Designing a minibinder against a Lentilactobacillus parakefiri N-acetyltransferase

Target N-acetyltransferase: MDLPIETTRLRLTELTLTDLADYENLIMIPEISVGAGFNLVSNPKMLGAVARRQVTAPNSFGIRVKGRLVGAILLHEQVGFDYQPDHANLELSYFLHPDWWHQGIMSEALIKLIEELTASKTIKTLNAEVFSSNQASKGVLKKAGFQKKTTLIDPLVSKEKVIYQRALR

Starting binder: VLRGVASLLSRLRRHRRRLLGIKVDVVEDDDGVRVLTLNVAVEDEDDGDVVPRRFNLAFDVNDDDDDFARFF

Predicted starting complex, target first:
Amino acid sequence: MDLPIETTRLRLTELTLTDLADYENLIMIPEISVGAGFNLVSNPKMLGAVARRQVTAPNSFGIRVKGRLVGAILLHEQVGFDYQPDHANLELSYFLHPDWWHQGIMSEALIKLIEELTASKTIKTLNAEVFSSNQASKGVLKKAGFQKKTTLIDPLVSKEKVIYQRALR
Amino acid sequence: VLRGVASLLSRLRRHRRRLLGIKVDVVEDDDGVRVLTLNVAVEDEDDGDVVPRRFNLAFDVNDDDDDFARFF
């Protein structure tokens, strides 16, 4: 996969530890964490450990506008049929700083990432969980060619989520 | 940490899921914070479909209850 990925206004790069402070600042924004159903506490130790885990994880991409980190796209392994890590069918998480919402930025970033992942021929499907009430995120996924697959209940907040899937090969 | 994971698994069962497999990966154990990924394969009790579920969790191991933070 060729990195960085560039569009007219966006640059996608791997996240690294040099992004740690900016990443911490993003994930503690309430509109981001609440909208995703996450309950990150304002404990600096816990926030630091979480952020370090995520900026060093494989397949963690920063979205940049004019050099500024404004969001991220994270790909996660799932449990396969044999209860081993599934490297071909990944779960997708993403977020964007609220000042950049509703400008097509996440759809643009995700579409370009999917083009590169498709060309690499390593990923079979991408999967995303979205609260049934989150119309903005559903719109992002639909624009990026995802289709509804199933629904389930989030066990932590007891609210309905929709699983979206896109086949890449 | 064990109590927090057990609580989450219990909540999964309350939502009509049978647990088929569990994989826990501890990713970081840093200064009293344990960060882990819980991956479960669950069977829908109504139609038998197998659904993979992933939870990223952070625990303060010095805390004496089952509280945790969930993250992306």
């Amino acid at each position: 996969m060729d990195l960085p990925i560039e569009t007219t206004r966006l640059r996608l790069t791997e996240l690294t530890l040099t992004d740690l402070a900016d990443y911490e600042n993003l994930i503690m924004i309430p509109e981001i964490s609440v909208g995703a159903g996450f309950n990150l506490v304002s404990n600096p130790k816990m926030l630091g450990a979480v952020a370090r885990r995520q900026v060093t994880a494989p397949n963690s991409f920063g979205i940049r506008v004019k050099g500024r980190l404004v969001g991220a796209i994270l790909l996660h392994e799932q449990v396969g049929f044999d209860y081993q890590p599934d490297h071909a069918n990944l779960e997708l998480s993403y977020f964007l700083h609220p000042d950049w919402w509703h400008q097509g930025i996440m759809s643009e970033a995700l579409i370009k990432l999917i083009e590169e992942l498709t060309a690499s021929k390593t990923i079979k499907t991408l999967n995303a969980e979205v609260f049934s009430s989150n119309q903005a995120s559903k719109g992002v996924l639909k624009k990026a060619g995802f289709q509804k697959k199933t629904t389930l209940i989030d066990p932590l907040v007891s609210k309905e989520k929709v699983i979206y899937q896109r086949a890449l090969r | 940490v064990l109590r927090g994971v057990a609580s989450l698994l219990s909540r999964l069962r309350r939502h009509r899921r049978r647990l088929l497999g569990i994989k826990v990966d501890v990713v970081e154990d840093d200064d009293g914070v344990r960060v882990l990924t819980l991956n479960v394969a669950v069977e829908d009790e109504d139609d038998g479909d197998v659904v993979p579920r992933r939870f990223n969790l952070a625990f303060d191991v010095n805390d004496d209850d089952d509280d945790f933070a969930r993250f992306f």

All structures and binding effects described here are computed predictions, and none has been measured.

1. The first variant changes the binder's R to L at position 53, F to V at 55 and D to Q at 60, all in strand 3. It scores below the starting design, which remains the template. Originally, R53 forms a salt bridge with target E129, F55 rests on target P155, and D60 grazes the target. The variant cannot be placed reliably, so its contacts are unknown and no single substitution can be blamed.

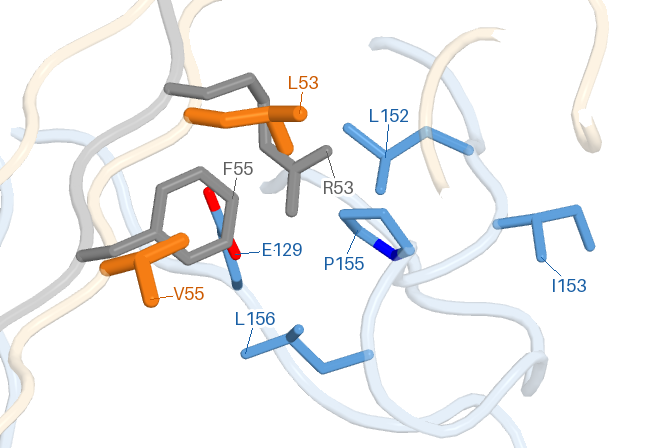
Positions 53 (R to L) and 55 (F to V) with target E129, L152 and P155, showing old side chains in gray, new ones in orange and target residues in blue. Dashes in these pictures mark polar contacts in a single prediction; a bond that most other predictions lack is treated as absent in the text.

2. A to G at position 69, in a binder loop, scores about level with the template and is not kept. Both residues only brush target N39 and M46, suggesting that the alanine methyl adds little. Binder R70 loses contact with target F38 at no evident cost.

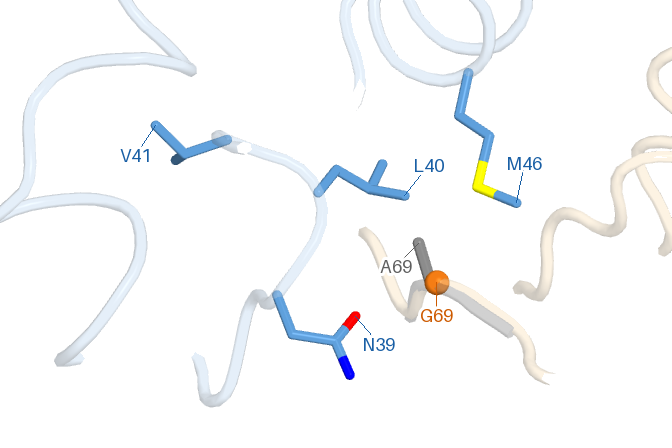
A to G at position 69, with target N39, L40, V41 and M46.

3. Next comes R to N at position 70, in the same loop. The prediction is essentially unchanged, and the template stays. Arginine pairs with target D154, hydrogen bonds through its backbone to target N39, and touches target F38 and L156. Asparagine retains only the L156 contact. The lost attraction may be offset by removing a positive charge near target K161.

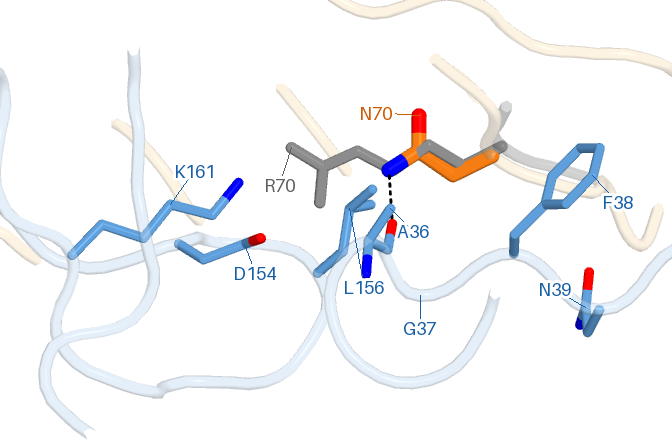
R to N at position 70, with target F38, N39, D154, L156 and K161.

4. With R to Q at position 17, in strand 1, the variant outperforms the template in silico by a wide margin and replaces it. Arginine only skims target T151 and L152, whereas glutamine hydrogen bonds to the backbone of target I153. Binder H15 also gains a hydrogen bond to target S158, and binder V51 meets target L152. The shorter, neutral amide seems to suit this strand edge and help its neighbors settle.

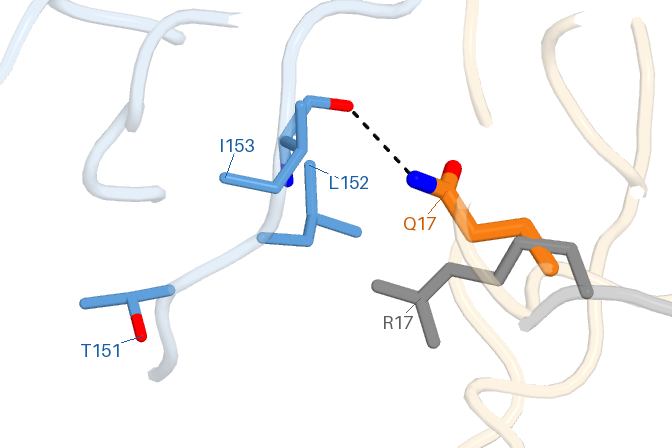
R to Q at position 17, with target T151, L152 and I153.

5. This variant combines D to E at position 44, in strand 2, with A to I at loop position 69. It comes out behind in the prediction and is dropped. Either acid at 44 makes only marginal contact, while isoleucine nestles against target N39, V41 and M46. However, binder L20 loses its packing with target Y83, and binder R53 its hydrogen bond to the target I153 backbone. These distant losses may outweigh the local gain.

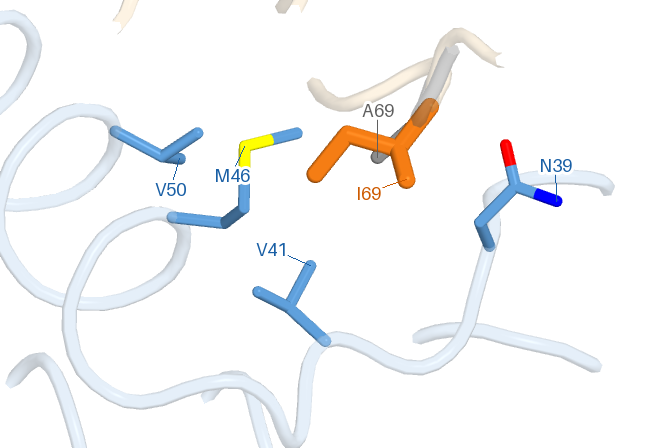
A to I at position 69, with target N39, V41, M46 and V50.

6. Each binder strand receives a substitution: K to L at position 23, N to E at 39 and A to V at 58. The result scores far below the template and is discarded. Valine improves contact with target M46 and V50, but position 23 lets go of target P85 and position 39 of target V79. Binder L8 also leaves target P155 and L156. The combined losses plausibly explain the drop.

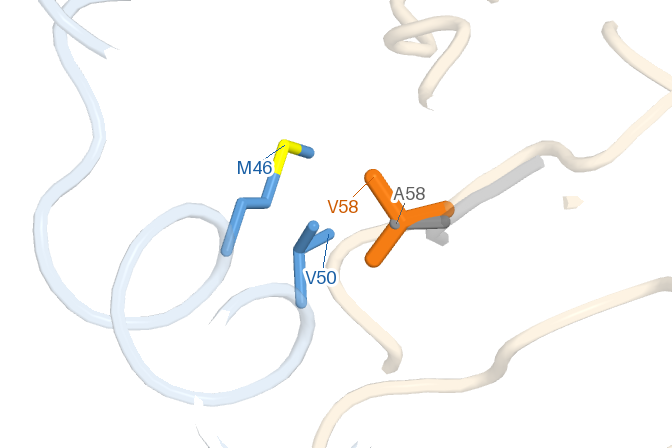
A to V at position 58, with target M46 and V50.

7. K to Q at position 23, in strand 1, accompanies V to L at 35, in strand 2. The pair comes out ahead in the prediction and becomes the template. Lysine touches only target P85, while glutamine adds target V79 and Q84 and hydrogen bonds to the target Y83 backbone. Leucine keeps valine's contacts with target A49 and R53 and reaches V50 on the same helix. Either improved fit could contribute.

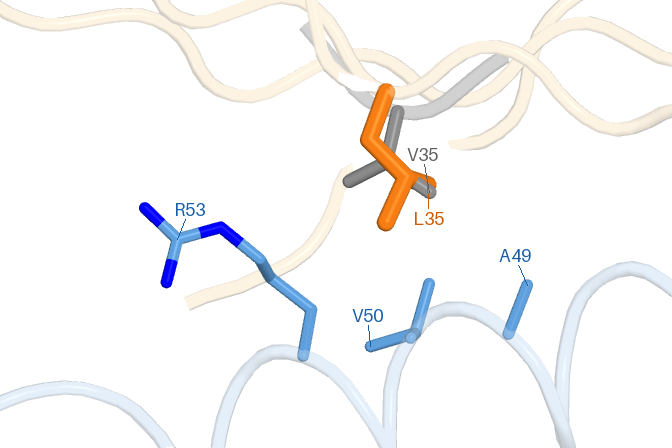
V to L at position 35, with target A49, V50 and R53.

8. The substitutions are V to I at position 40, R to E at 54 and A to Q at 69. Together they underperform badly in silico, and the template stands. Position 40 stays peripheral, and glutamine gains contact with target V41 and M46. In strand 3, E54 still hydrogen bonds to target H76 but loses arginine's salt bridge with target E91. Putting an acid near another acid is a likely cost, though it is not tested alone.

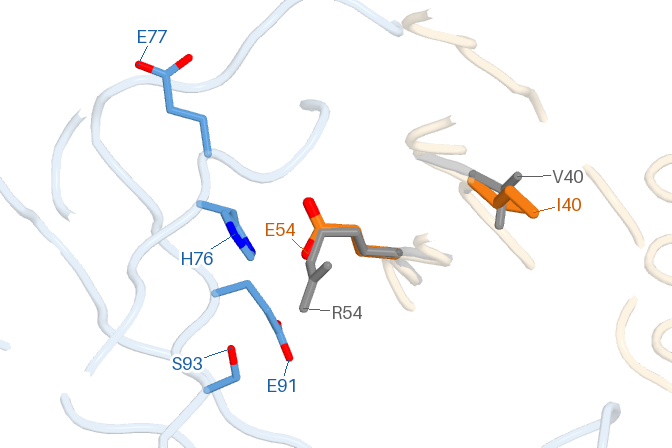
R to E at position 54 and V to I at 40, with target H76, E77, E91 and S93.

9. R to L at position 11, in the binder helix, is paired with R to K at 54. This variant scores below the template and is set aside. Leucine keeps target P155 but gives up arginine's packing and backbone hydrogen bond at target L156. Lysine preserves the salt bridge with target E91 but not the hydrogen bond to target H76. Arginine's reach and multiple hydrogen bond donors may matter at either site.

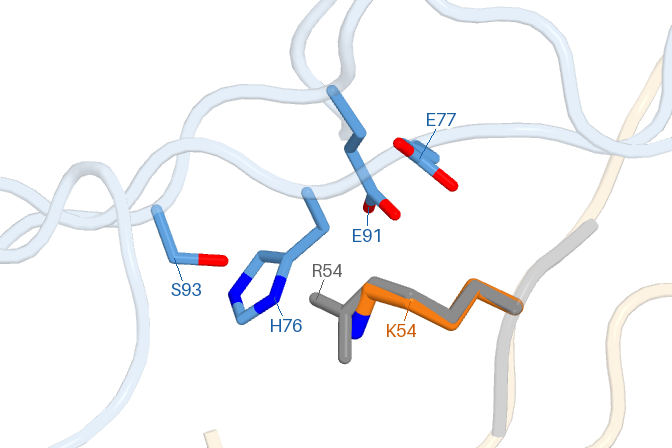
R to K at position 54, with target H76, E77, E91 and S93.

10. R to G at loop position 70 comes out far behind in the prediction and is not kept. Glycine loses the salt bridge with target D154 and the contact with target L156, and binder R11 also slips off L156. Asparagine lacks that salt bridge too, yet is tolerated in an earlier template. Lost packing around L156, or glycine's extra flexibility, is therefore the likelier explanation.

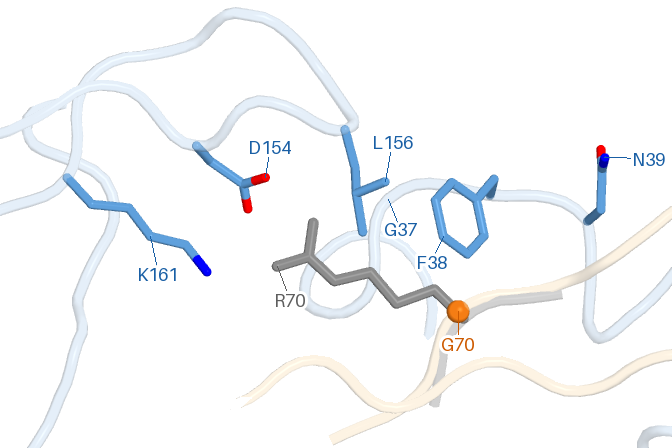
R to G at position 70, with target F38, N39, D154, L156 and K161.

11. Here D to A at position 44, in strand 2, joins L to E at 57, in strand 3. The variant scores well below the template, which is retained. The old residues make only glancing contacts, and the new ones make none that persist. Binder L8 and F68 lose target L156, although binder F55 gains it. A new charge may disturb this hydrophobic cluster, but the direct contacts do not explain so large a fall.

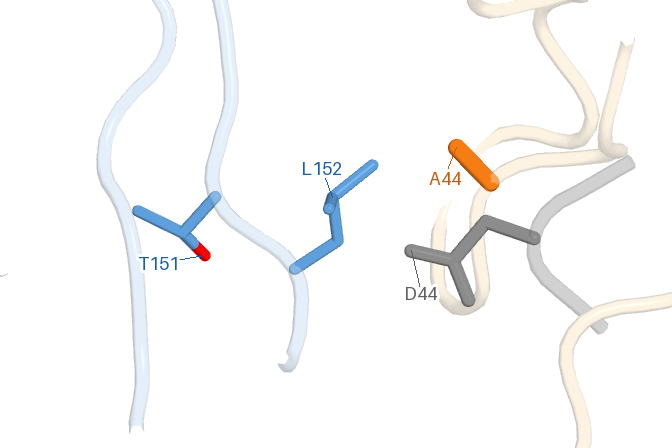
D to A at position 44, with target T151 and L152.

12. For V to I at position 27, in strand 1, the prediction shows no real difference, so valine stays. Both branched side chains lie against target R53, and the extra carbon finds no new partner.

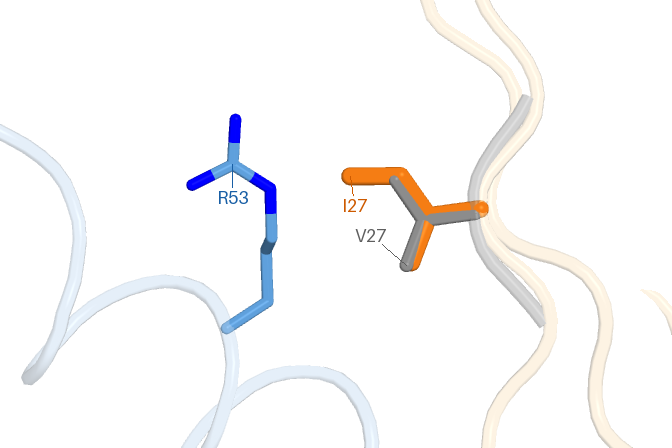
V to I at position 27, with target R53.

13. A to V at position 41, in strand 2, performs on a par with the template in silico and is not adopted. Alanine touches target Y83, while valine touches target V79 instead. The exchange of one hydrophobic contact for another apparently balances out.

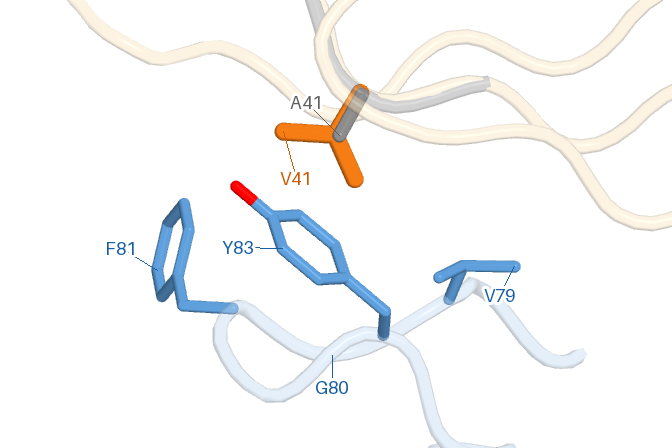
A to V at position 41, with target V79, G80, F81 and Y83.

14. Q to P at position 23 underperforms the template heavily in silico and is dropped. Glutamine's contacts with target V79, Q84 and P85 vanish, along with its hydrogen bond to the target Y83 backbone. Binder R53 and R54 also lose packing with target E129 and E91, respectively. Proline has no backbone NH and a constrained ring, so it probably distorts strand 1 as well as removing a useful side chain.

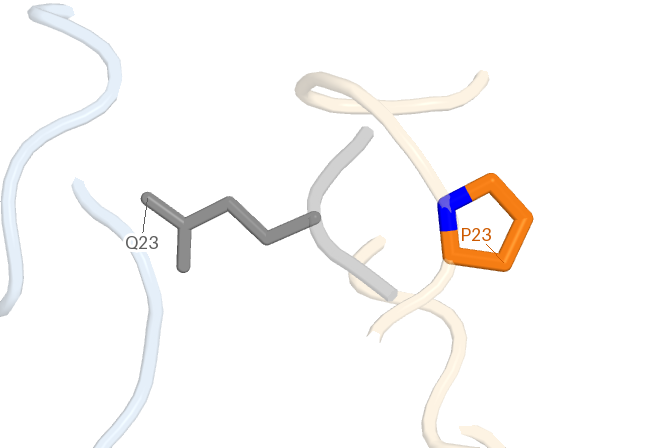
Q to P at position 23, with the old binder laid onto the new pose and no target residue close enough to draw.

15. This variant carries V to D at position 40, F to V at 59 and D to E at loop position 67. It scores far below the template and is discarded. The original residues scarcely reach target V79 or M46, and the variant has no dependable predicted placement. Interface contacts do not explain the result, though changing hydrophobic residues in strands 2 and 3 might upset the binder's own fold.

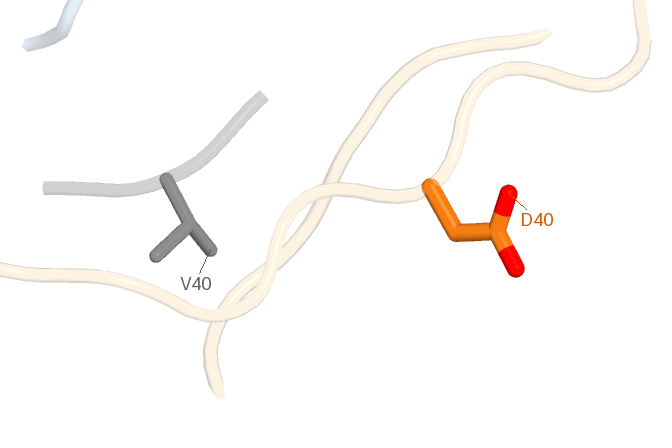
V to D at position 40, with the variant laid onto the template's pose and no target residue close enough to draw.

16. Q to A at position 17, L to M at 35 and N to M at loop position 62 together come out far behind in the prediction. The template is unchanged. M35 keeps leucine's partners, target A49, V50 and R53, and position 62 loses only a faint contact. Alanine cannot make glutamine's hydrogen bond to the target I153 backbone. Given variant 4, that loss is the leading suspect.

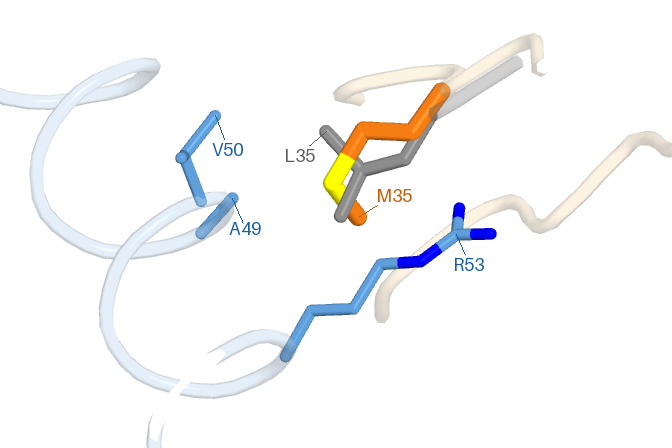
L to M at position 35, with target A49, V50 and R53.

17. Near the binder's C-terminus, A to L at position 69 accompanies F to E at 71. The variant underperforms in silico and is not carried forward. Position 69 remains marginal. Glutamate hydrogen bonds to target Q54 but gives up phenylalanine's packing against target F38 and V50, and binder L8 and R70 lose target L156. The polar contact seems a poor trade for the hydrophobic ones.

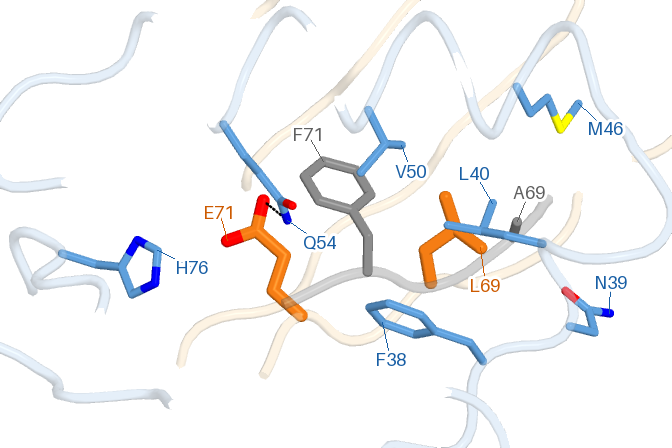
F to E at position 71 and A to L at 69, with target F38, M46, V50 and Q54.

18. Q to R at position 23, A to I at 41 and D to V at 49 give a variant that scores above the template and replaces it. Arginine keeps the hydrogen bond to the target Y83 backbone and adds one to target Q84. Isoleucine spans target V79, F81 and Y83, where alanine reaches only Y83. In strand 3, valine settles against target T150, which aspartate only grazes. All are plausible contributors, and their effects cannot be separated.

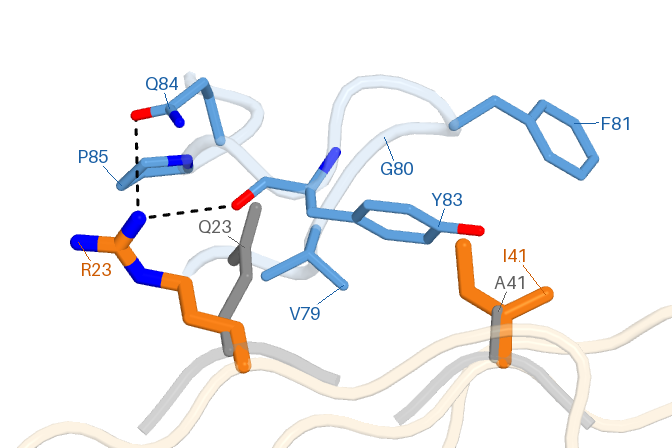
Q to R at position 23 and A to I at 41, with target V79, F81, Y83, Q84 and P85.

Variant 18 is the best design overall. It scores far above the start, has a confidently predicted interface, and carries the substitutions Q17, R23, L35, I41 and V49.

Final binder: VLRGVASLLSRLRRHRQRLLGIRVDVVEDDDGVRLLTLNVIVEDEDDGVVVPRRFNLAFDVNDDDDDFARFF

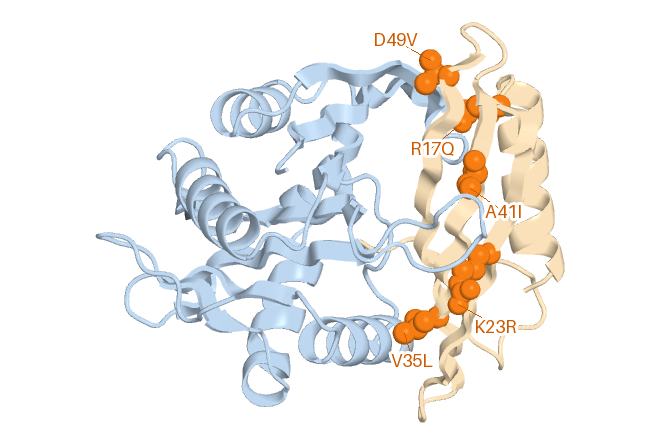
The final complex, with the target pale blue, the binder pale orange and side chains that differ from the start as orange spheres.

The predictions favor a binder that pairs hydrogen bonds to the target backbone with hydrophobic packing. The clearest preference is glutamine at binder position 17, facing target I153. Position 23 suits a long hydrogen bond donor, glutamine or arginine, beside target Y83 and Q84. The favored combinations also place leucine at 35 against target A49 and V50, isoleucine at 41 against target V79, F81 and Y83, and valine at 49 against target T150.

Among the retained binder residues, L8, R11, L12, H15, F55, F68 and R70 surround target P155 and L156. Binder R53 and R54 supply positive partners for target E129 and E91. Binder F71 covers target V50, and F72, never varied, fills a hydrophobic site lined by target I27, I32, F38 and F95.

The predictions argue against proline at binder position 23 and glycine at 70. With less certainty, because the substitutions come in groups, they also disfavor alanine at 17, acids at 54, 57 or 71, and bulkier residues at 69. Extra contact at one position tends not to pay when established contacts elsewhere are lost.